Mutating a minibinder against CheW

The target is the chemotaxis protein CheW.

Target sequence: MENNVNTISKQYIITKFNNEQFGINIKYVQNIVRMQRITRVPKAPSYIQGVINLRGDIIPVMSLRDKFGLEKDEYTDKTRIIIVELEDSNVGLIVDEVKEVIQLNTDLIEKVNQDSTNDKSHYLSGIGKYGEELISLLNLKNIIDEKENI

Starting binder sequence: SRNYEIIAPLRFAAEVVALDNVADEILRDQGGREKIDLVFDRDPARGIYRLRLTMNPDLIDTLYRRLRRDAINKYGIPEAEADEFVEVLRRGIQ

Predicted structure:
């Protein structure tokens, strides 16, 4: 018998940026790599830091801090680029640190109101409870989609 | 340094991330003098990760020991599951 047949659990990579914890559904994560030289792309939006060459693949790299309107990135030896695949493209997401992978029961995820007035909530799919902590779960489609200007 | 390919079932996602963190810890302890890298490719159709580990062979026993320690003590992974994942690494590194 399947344990918790009415409960669906999803795995999330817990990352940090701006001293806050964010969850990325691991099904979208293809790679996690260390910081490397980013080649600037002229006239790209500010949140696009440029591109990296990952074993011959050219992958655009995005600043999540910039996308959320937060303080400028400060790279350290803990900085990571999380390569996510969405639909038919790969994008690198710069995070300050990768902490762990957790399993969240969907019962512990509070959906985020997707109204048209809050740009930050547009980038979240939910808020997960994990122990005593609240974890903001990222909506990768909305983060990566350039037309998401509400 | 050597390059290793390791196949791990998807149920070990937490251990894969723990492995990355431990590899980073070892890299920092070496003052950045060692080439250490971990990259994984997720293959849901086959239910696996394909891990590519770059590490000096002399550091592999340190990797196993620290990974087991941190998986259990830092990340709360059951001892048997942590031991299972270390064995997955051991088979792939050979």
């Amino acid at each position: 018998m399947e344990n918790n047949v009415n409960t669906i659990s999803k795995q999330y990579i817990i990352t940090k940026f701006n001293n806050e914890q964010f969850g990325i559904n691991i099904k979208y994560v293809q790679n996690i790599v260390r910081m490397q030289r980013i080649t600037r792309v002229p006239k790209a939006p500010s949140y696009i830091q440029g591109v990296i060459n990952l074993r011959g693949d050219i992958i655009p790299v995005m600043s999540l801090r910039d996308k959320f309107g937060l303080e400028k990135d400060e790279y350290t030896d803990k900085t990571r680029i999380i390569i996510v695949e969405l639909e038919d493209s790969n994008v690198g997401l710069i995070v300050d640190e990768v902490k762990e992978v957790i399993q969240l029961n969907t019962d512990l995820i509070e959906k985020v109101n997707q109204d048209s007035t809050n740009d930050k909530s547009h980038y979240l799919s939910g808020i997960g409870k994990y122990g005593e902590e609240l974890i903001s779960l990222l909506n990768l489609k909305n983060i990566i989609d350039e037309k998401e200007n509400i | 340094s050597r390059n290793y390919e390791i196949i791990a079932p998807l149920r070990f996602a937490a251990e894969v991330v723990a492995l990355d963190n431990v590899a980073d810890e070892i890299l920092r302890d070496q003052g950045g003098r060692e080439k250490i890298d971990l990259v994984f490719d997720r293959d849901p159709a086959r239910g696996i990760y394909r891990l590519r580990l770059t590490m000096n062979p002399d550091l592999i026993d340190t990797l196993y020991r620290r990974l087991r320690r941190d998986a259990i003590n830092k990340y709360g992974i059951p001892e048997a599951e942590a031991d299972e994942f270390v064995e997955v690494l051991r088979r792939g590194i050979q």

All structures and outcomes here are predicted rather than measured, so real binding may differ.

1. Q: What do F40D and R42L, both in the binder's second strand, do to the starting design? A: Predicted affinity falls sharply. Originally, F40 lies against target N31 and I32, while R42 touches target K27 and hydrogen-bonds to its backbone. The variant cannot be placed reliably on CheW, so its contacts are unknown. Putting a charge where a hydrophobic ring sat could be costly, as could losing arginine's hydrogen bond. The starting design remains the incumbent, the best so far.

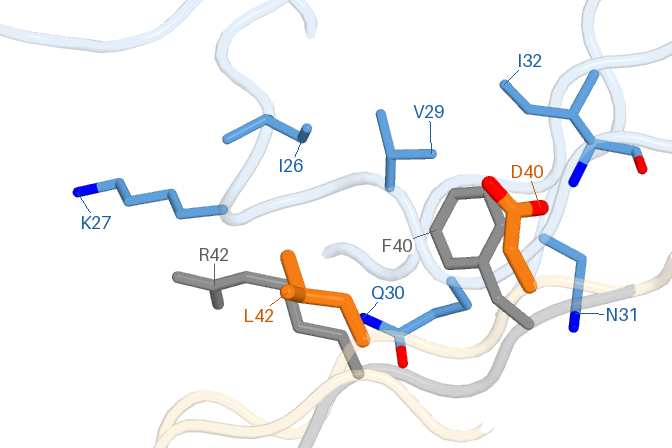
F40D and R42L, overlaid on the earlier design's pose near target K27, N31 and I32, with old side chains in gray, new ones in orange and target residues in blue. Each close-up shows one of several predicted models, with close polar atoms joined by dashes; some don't hold up in repeat predictions, and the text doesn't count them.

2. Q: How about D20P in the first helix, together with R42M? A: This pair comes out far behind in the prediction. The incumbent's D20 forms salt bridges with target R34 and R80. Proline has no charge and tends to disrupt helices, and methionine cannot replace arginine's side-chain hydrogen bond. Either might explain why no dependable binding arrangement emerges.

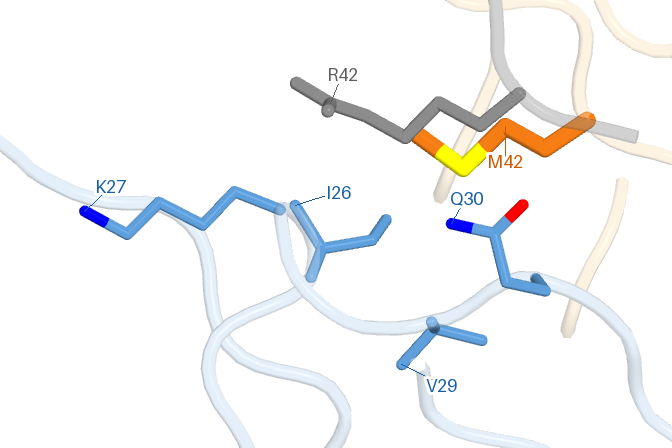
R42M beside target I26, K27, V29 and Q30.

3. Q: What happens with A14R in the first helix and D41Q in the second strand? A: Computed binding goes up a great deal, and this design becomes the incumbent. A14 only grazes target V101, whereas R14 rests against it. Q41 trades aspartate's hydrogen bond to target N31 for packing against that residue. Elsewhere, binder A13 meets target V101, binder V39 meets target V33, and the backbone of F40 switches its hydrogen bond from target N31 to the backbone of I32. Better strand pairing may underlie the gain, though neither mutation can be credited alone.

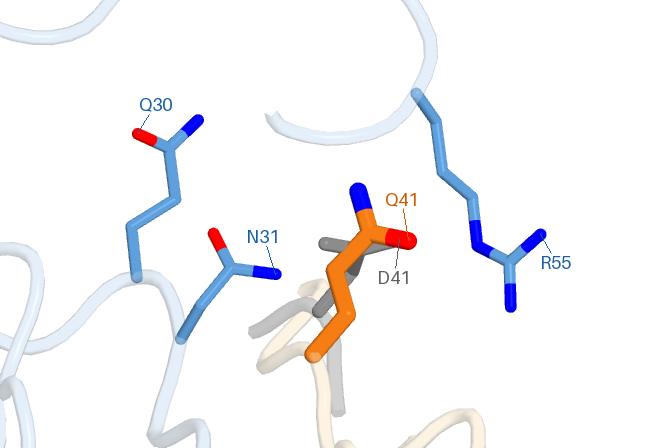
D41Q with target Q30, N31 and R55.

4. Q: What is the effect of R52W, in the third strand? A: Predicted affinity holds about steady. R52 lies against target R55, placing positive charges close together. Tryptophan keeps the contact and removes the charge, so any repulsion there appears to cost little. The incumbent keeps R52.

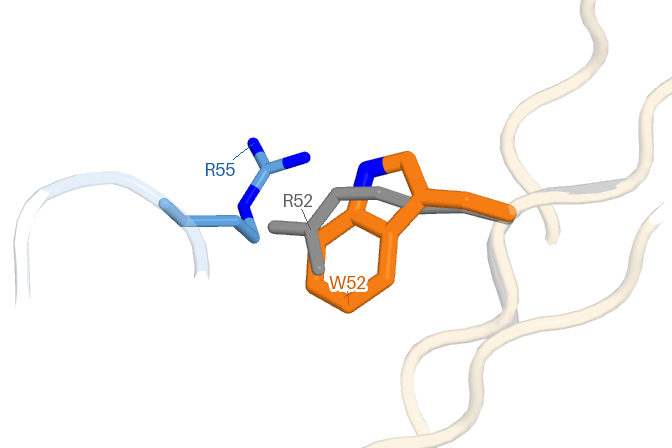
R52W next to target R55.

5. Q: How does V39L in the second strand fare with Y75R in the second helix? A: The design scores about level with the incumbent and is not kept. Leucine covers target V33 much as valine does. Position 75 gives up leaning on target E100 and hydrogen-bonds to the backbone of K99, while binder V17 and N21 pick up contacts with target V98. These rearrangements bring no clear net benefit.

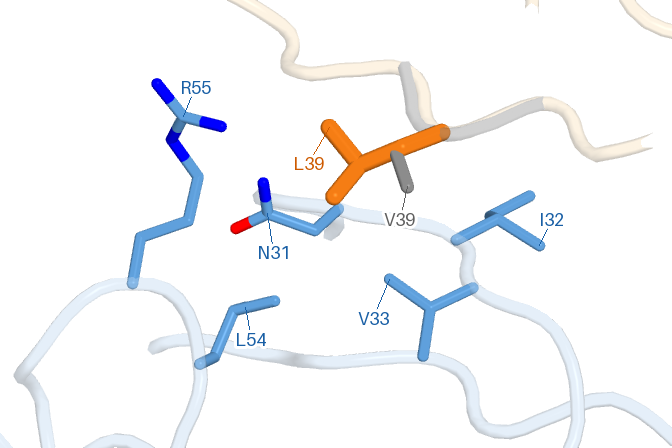
V39L among target N31, I32, V33, L54 and R55.

6. Q: What if R42T is combined with Y49L in the third strand? A: The pair badly underperforms in silico. T42 preserves the backbone pairing with target Q30 and finds a hydrogen bond to the backbone of V29, but loses arginine's contacts with target I26 and K27. Y49 only brushes target I26, and L49 makes no lasting contact. Losing arginine's long reach is a plausible cause, although Y49 could also matter to the binder's own fold.

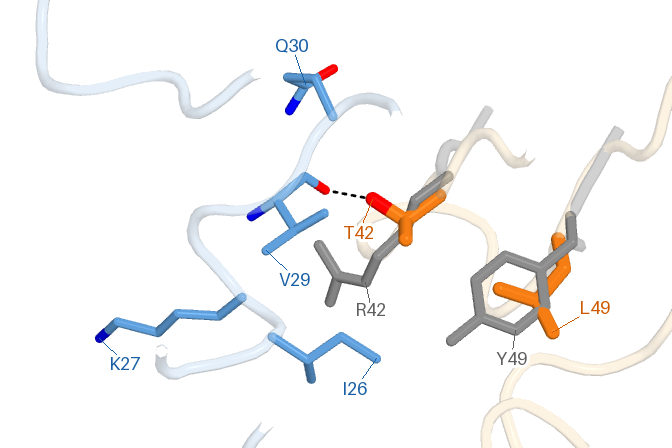
R42T and Y49L near target I26, K27, V29 and Q30.

7. Q: Where do R14K and R52K leave the design? A: Computed binding is essentially unchanged, and the incumbent stands. K14 still sits against target V101, K52 mostly withdraws from target R55, and binder V17 adds a contact with target V98. Both mutations conserve charge, and neither site seems to need arginine's particular head group.

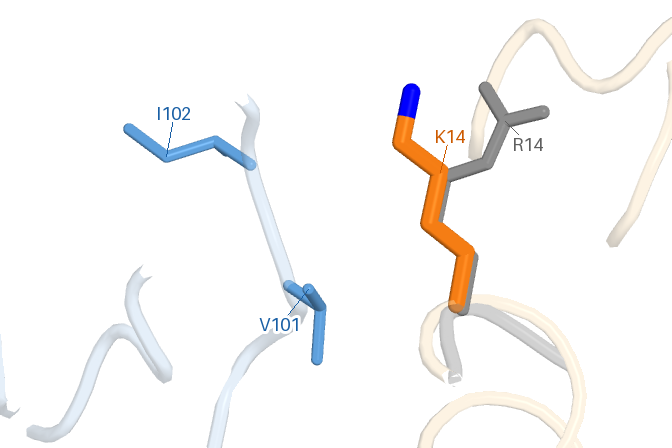
R14K beside target V101 and I102.

8. Q: What comes of a histidine in each of the first two helices, D24H and Y75H? A: Predicted affinity falls steeply. H75 touches target E100 just as tyrosine does. H24 nestles among target R34, D77 and R80 and hydrogen-bonds to the D77 backbone, but aspartate's salt bridge to R80 is gone. Although binder R28 and I36 gain contacts, D20 loses its bridge to target R34, V39 leaves target V33, and F40 loses its backbone pairing with target I32. This suggests that the acid at 24 helps seat the whole binder, though D24H is not tested alone.

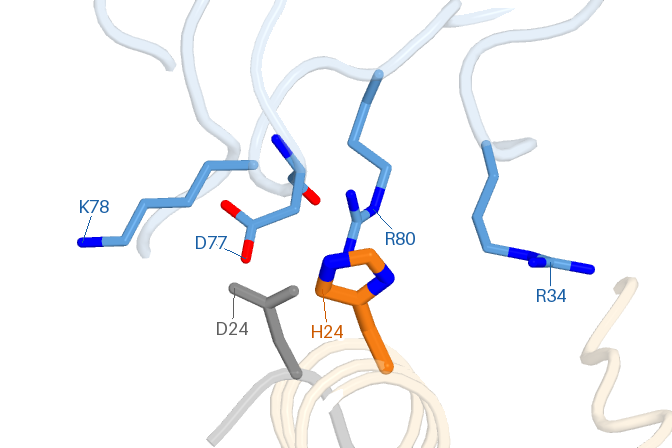
D24H among target R34, D77, K78 and R80.

9. Q: How do the neighboring strand mutations V39W and F40Y perform? A: They score far below the incumbent. The bulky W39 lies against target R55 instead of V33. Y40 still touches target I32, but its backbone now bonds to target N31 rather than pairing with I32. The added bulk, or tyrosine's hydroxyl, may be pushing the strands out of alignment.

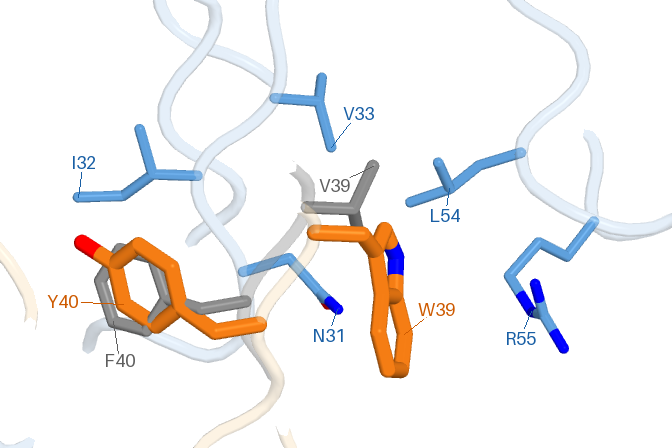
V39W and F40Y with target N31, I32, V33 and R55.

10. Q: What does R14V do in the first helix? A: The prediction is roughly a tie, so R14 stays. Valine contacts target V101 as arginine does. Since arginine, lysine and valine perform alike, nonpolar contact probably matters more here than positive charge.

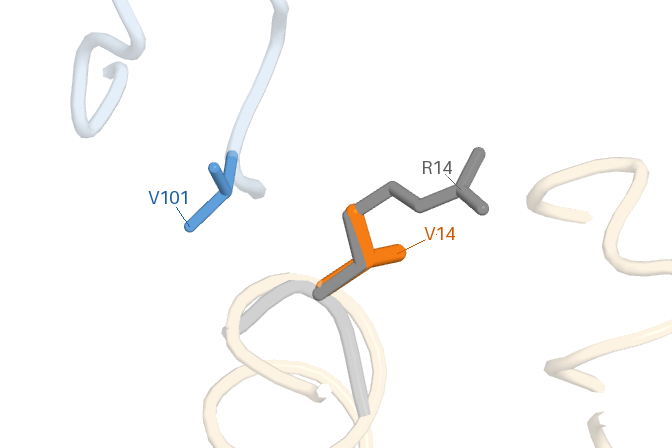
R14V next to target V101.

11. Q: And V39I with F40R? A: Computed binding goes down drastically. In the incumbent, these positions meet target V33 and I32, but the variant's placement is too uncertain to read contacts from. V39I is a modest change, so the likelier cause is the charged arginine aimed at the hydrophobic I32, although the pair cannot be separated.

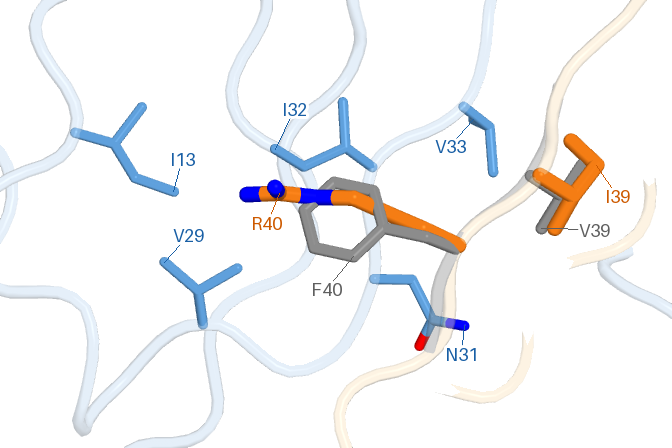
V39I and F40R, overlaid on the earlier design's pose near target I13, I32 and V33.

12. Q: How does the first helix respond to V17H? A: The design comes out far behind in the prediction. V17 fits against target E100 and V101. Histidine keeps V101 but leaves E100 for target I13 and I32. Binder A13 also loses its touch on V101, while R42 gains a hydrogen bond to the target I26 backbone. The larger, more polar ring apparently suits this hydrophobic patch poorly.

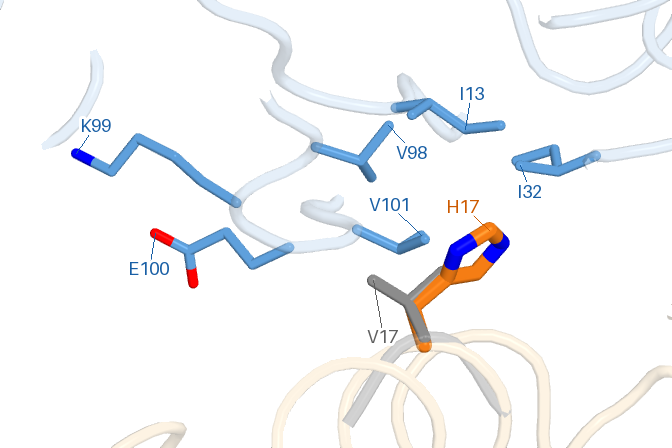
V17H among target I13, I32, E100 and V101.

13. Q: What about Y75K on its own? A: Predicted affinity hardly moves, and tyrosine is retained. Lysine exchanges the contact with target E100 for a hydrogen bond to the K99 backbone, and binder N21 shifts its own bond from target K99 to V98. This stretch of CheW seems to accept either arrangement.

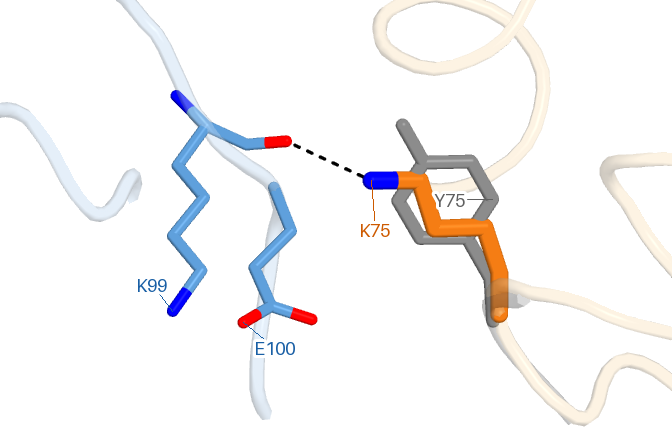
Y75K beside target K99 and E100.

14. Q: What follows from V39E in the second strand? A: Computed binding goes up, making this the new incumbent. Glutamate keeps valine's contact with target V33 while adding a hydrogen bond to target N31 and a salt bridge to R55. Binder R42 also gains a hydrogen bond to the target I26 backbone. Glutamate likely suits this mixed surface because its carbon stem can cover V33 while its charged tip reaches polar partners.

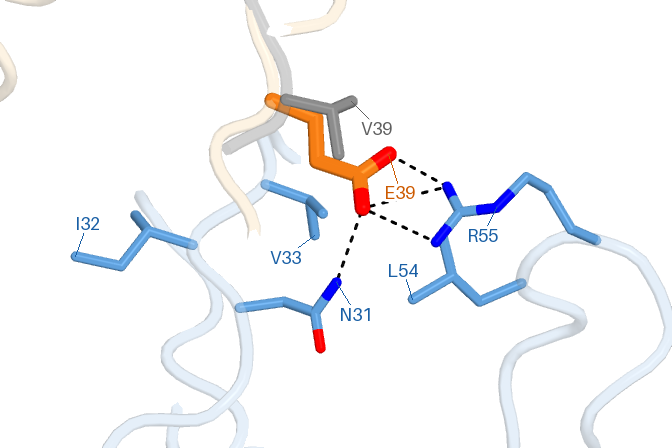
V39E with target N31, V33 and R55.

15. Q: How does F40I fare next door? A: It outperforms the incumbent in silico and is carried forward. Like phenylalanine, isoleucine lies against target I32 and pairs with its backbone, while binder Q41 stops packing against target N31. The contacts do not explain the gain. One possibility is that isoleucine, being beta-branched, favors the strand shape while staying hydrophobic.

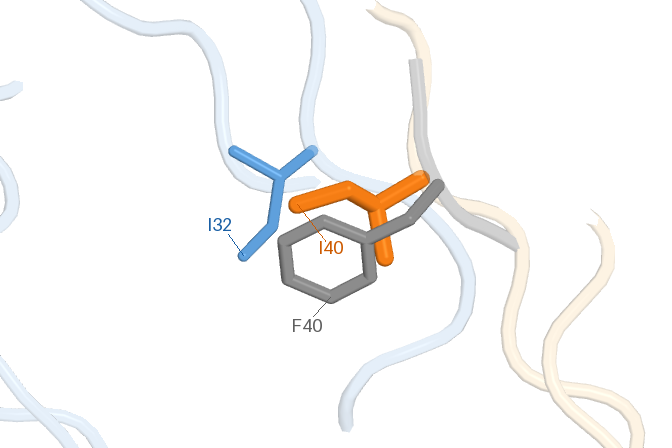
F40I next to target I32.

16. Q: What do A23F in the first helix and Q41S in the second strand change? A: The design finishes about even in the prediction, and neither mutation is kept. Position 23 only skims target R34, even with a large ring. S41 hydrogen-bonds to target N31, whereas Q41 bonds to target R55. Meanwhile, binder E39 loses its bond to N31 and D24 gains a salt bridge to target R34, so gains and losses may cancel.

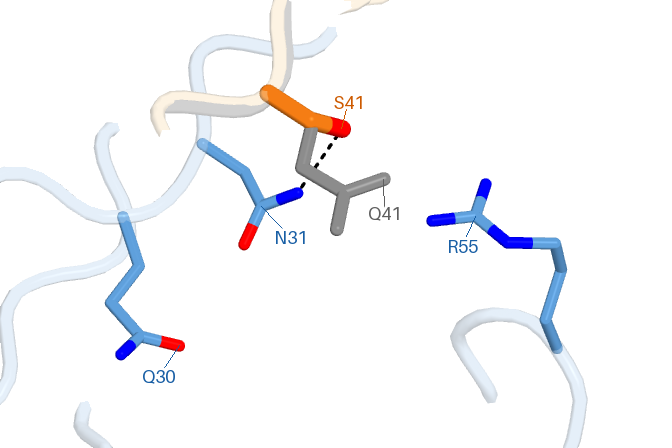
Q41S near target Q30, N31 and R55.

The best overall is design 15, which carries A14R, V39E, F40I and D41Q. Its interface is confidently modelled, and its predicted affinity is far above that of the start.

Final sequence: SRNYEIIAPLRFAREVVALDNVADEILRDQGGREKIDLEIQRDPARGIYRLRLTMNPDLIDTLYRRLRRDAINKYGIPEAEADEFVEVLRRGIQ

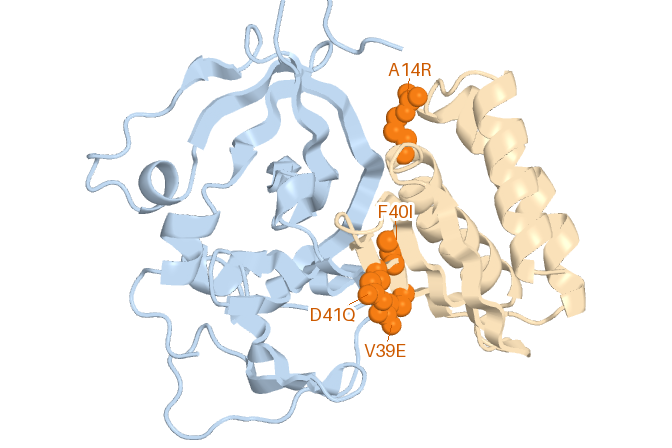
The final complex, with CheW in pale blue, the binder in pale orange and the side chains that differ from the start as orange spheres.

The predictions favor a binder strand that pairs with the backbone of CheW at Q30 and I32. Along it, they prefer glutamate at 39 to reach target N31, V33 and R55, and a hydrophobic residue at 40, with isoleucine ahead of phenylalanine. Arginine at 42 reaches target I26 and K27. Designs that replace it, or put aspartate, arginine or tyrosine at 40, all fall far behind, though each carries a second mutation.

On the binder's first helix, the predictions favor a compact nonpolar residue at 17 against target E100 and V101. They also appear to favor acids at 20 and 24, facing the patch formed by target R34 and R80. Histidine at 17 is best avoided, as, on the evidence of paired mutations, are proline at 20, histidine at 24 and tryptophan at 39. Binder positions 14, 52 and 75 are more forgiving, each accepting several side chains with little change in computed binding.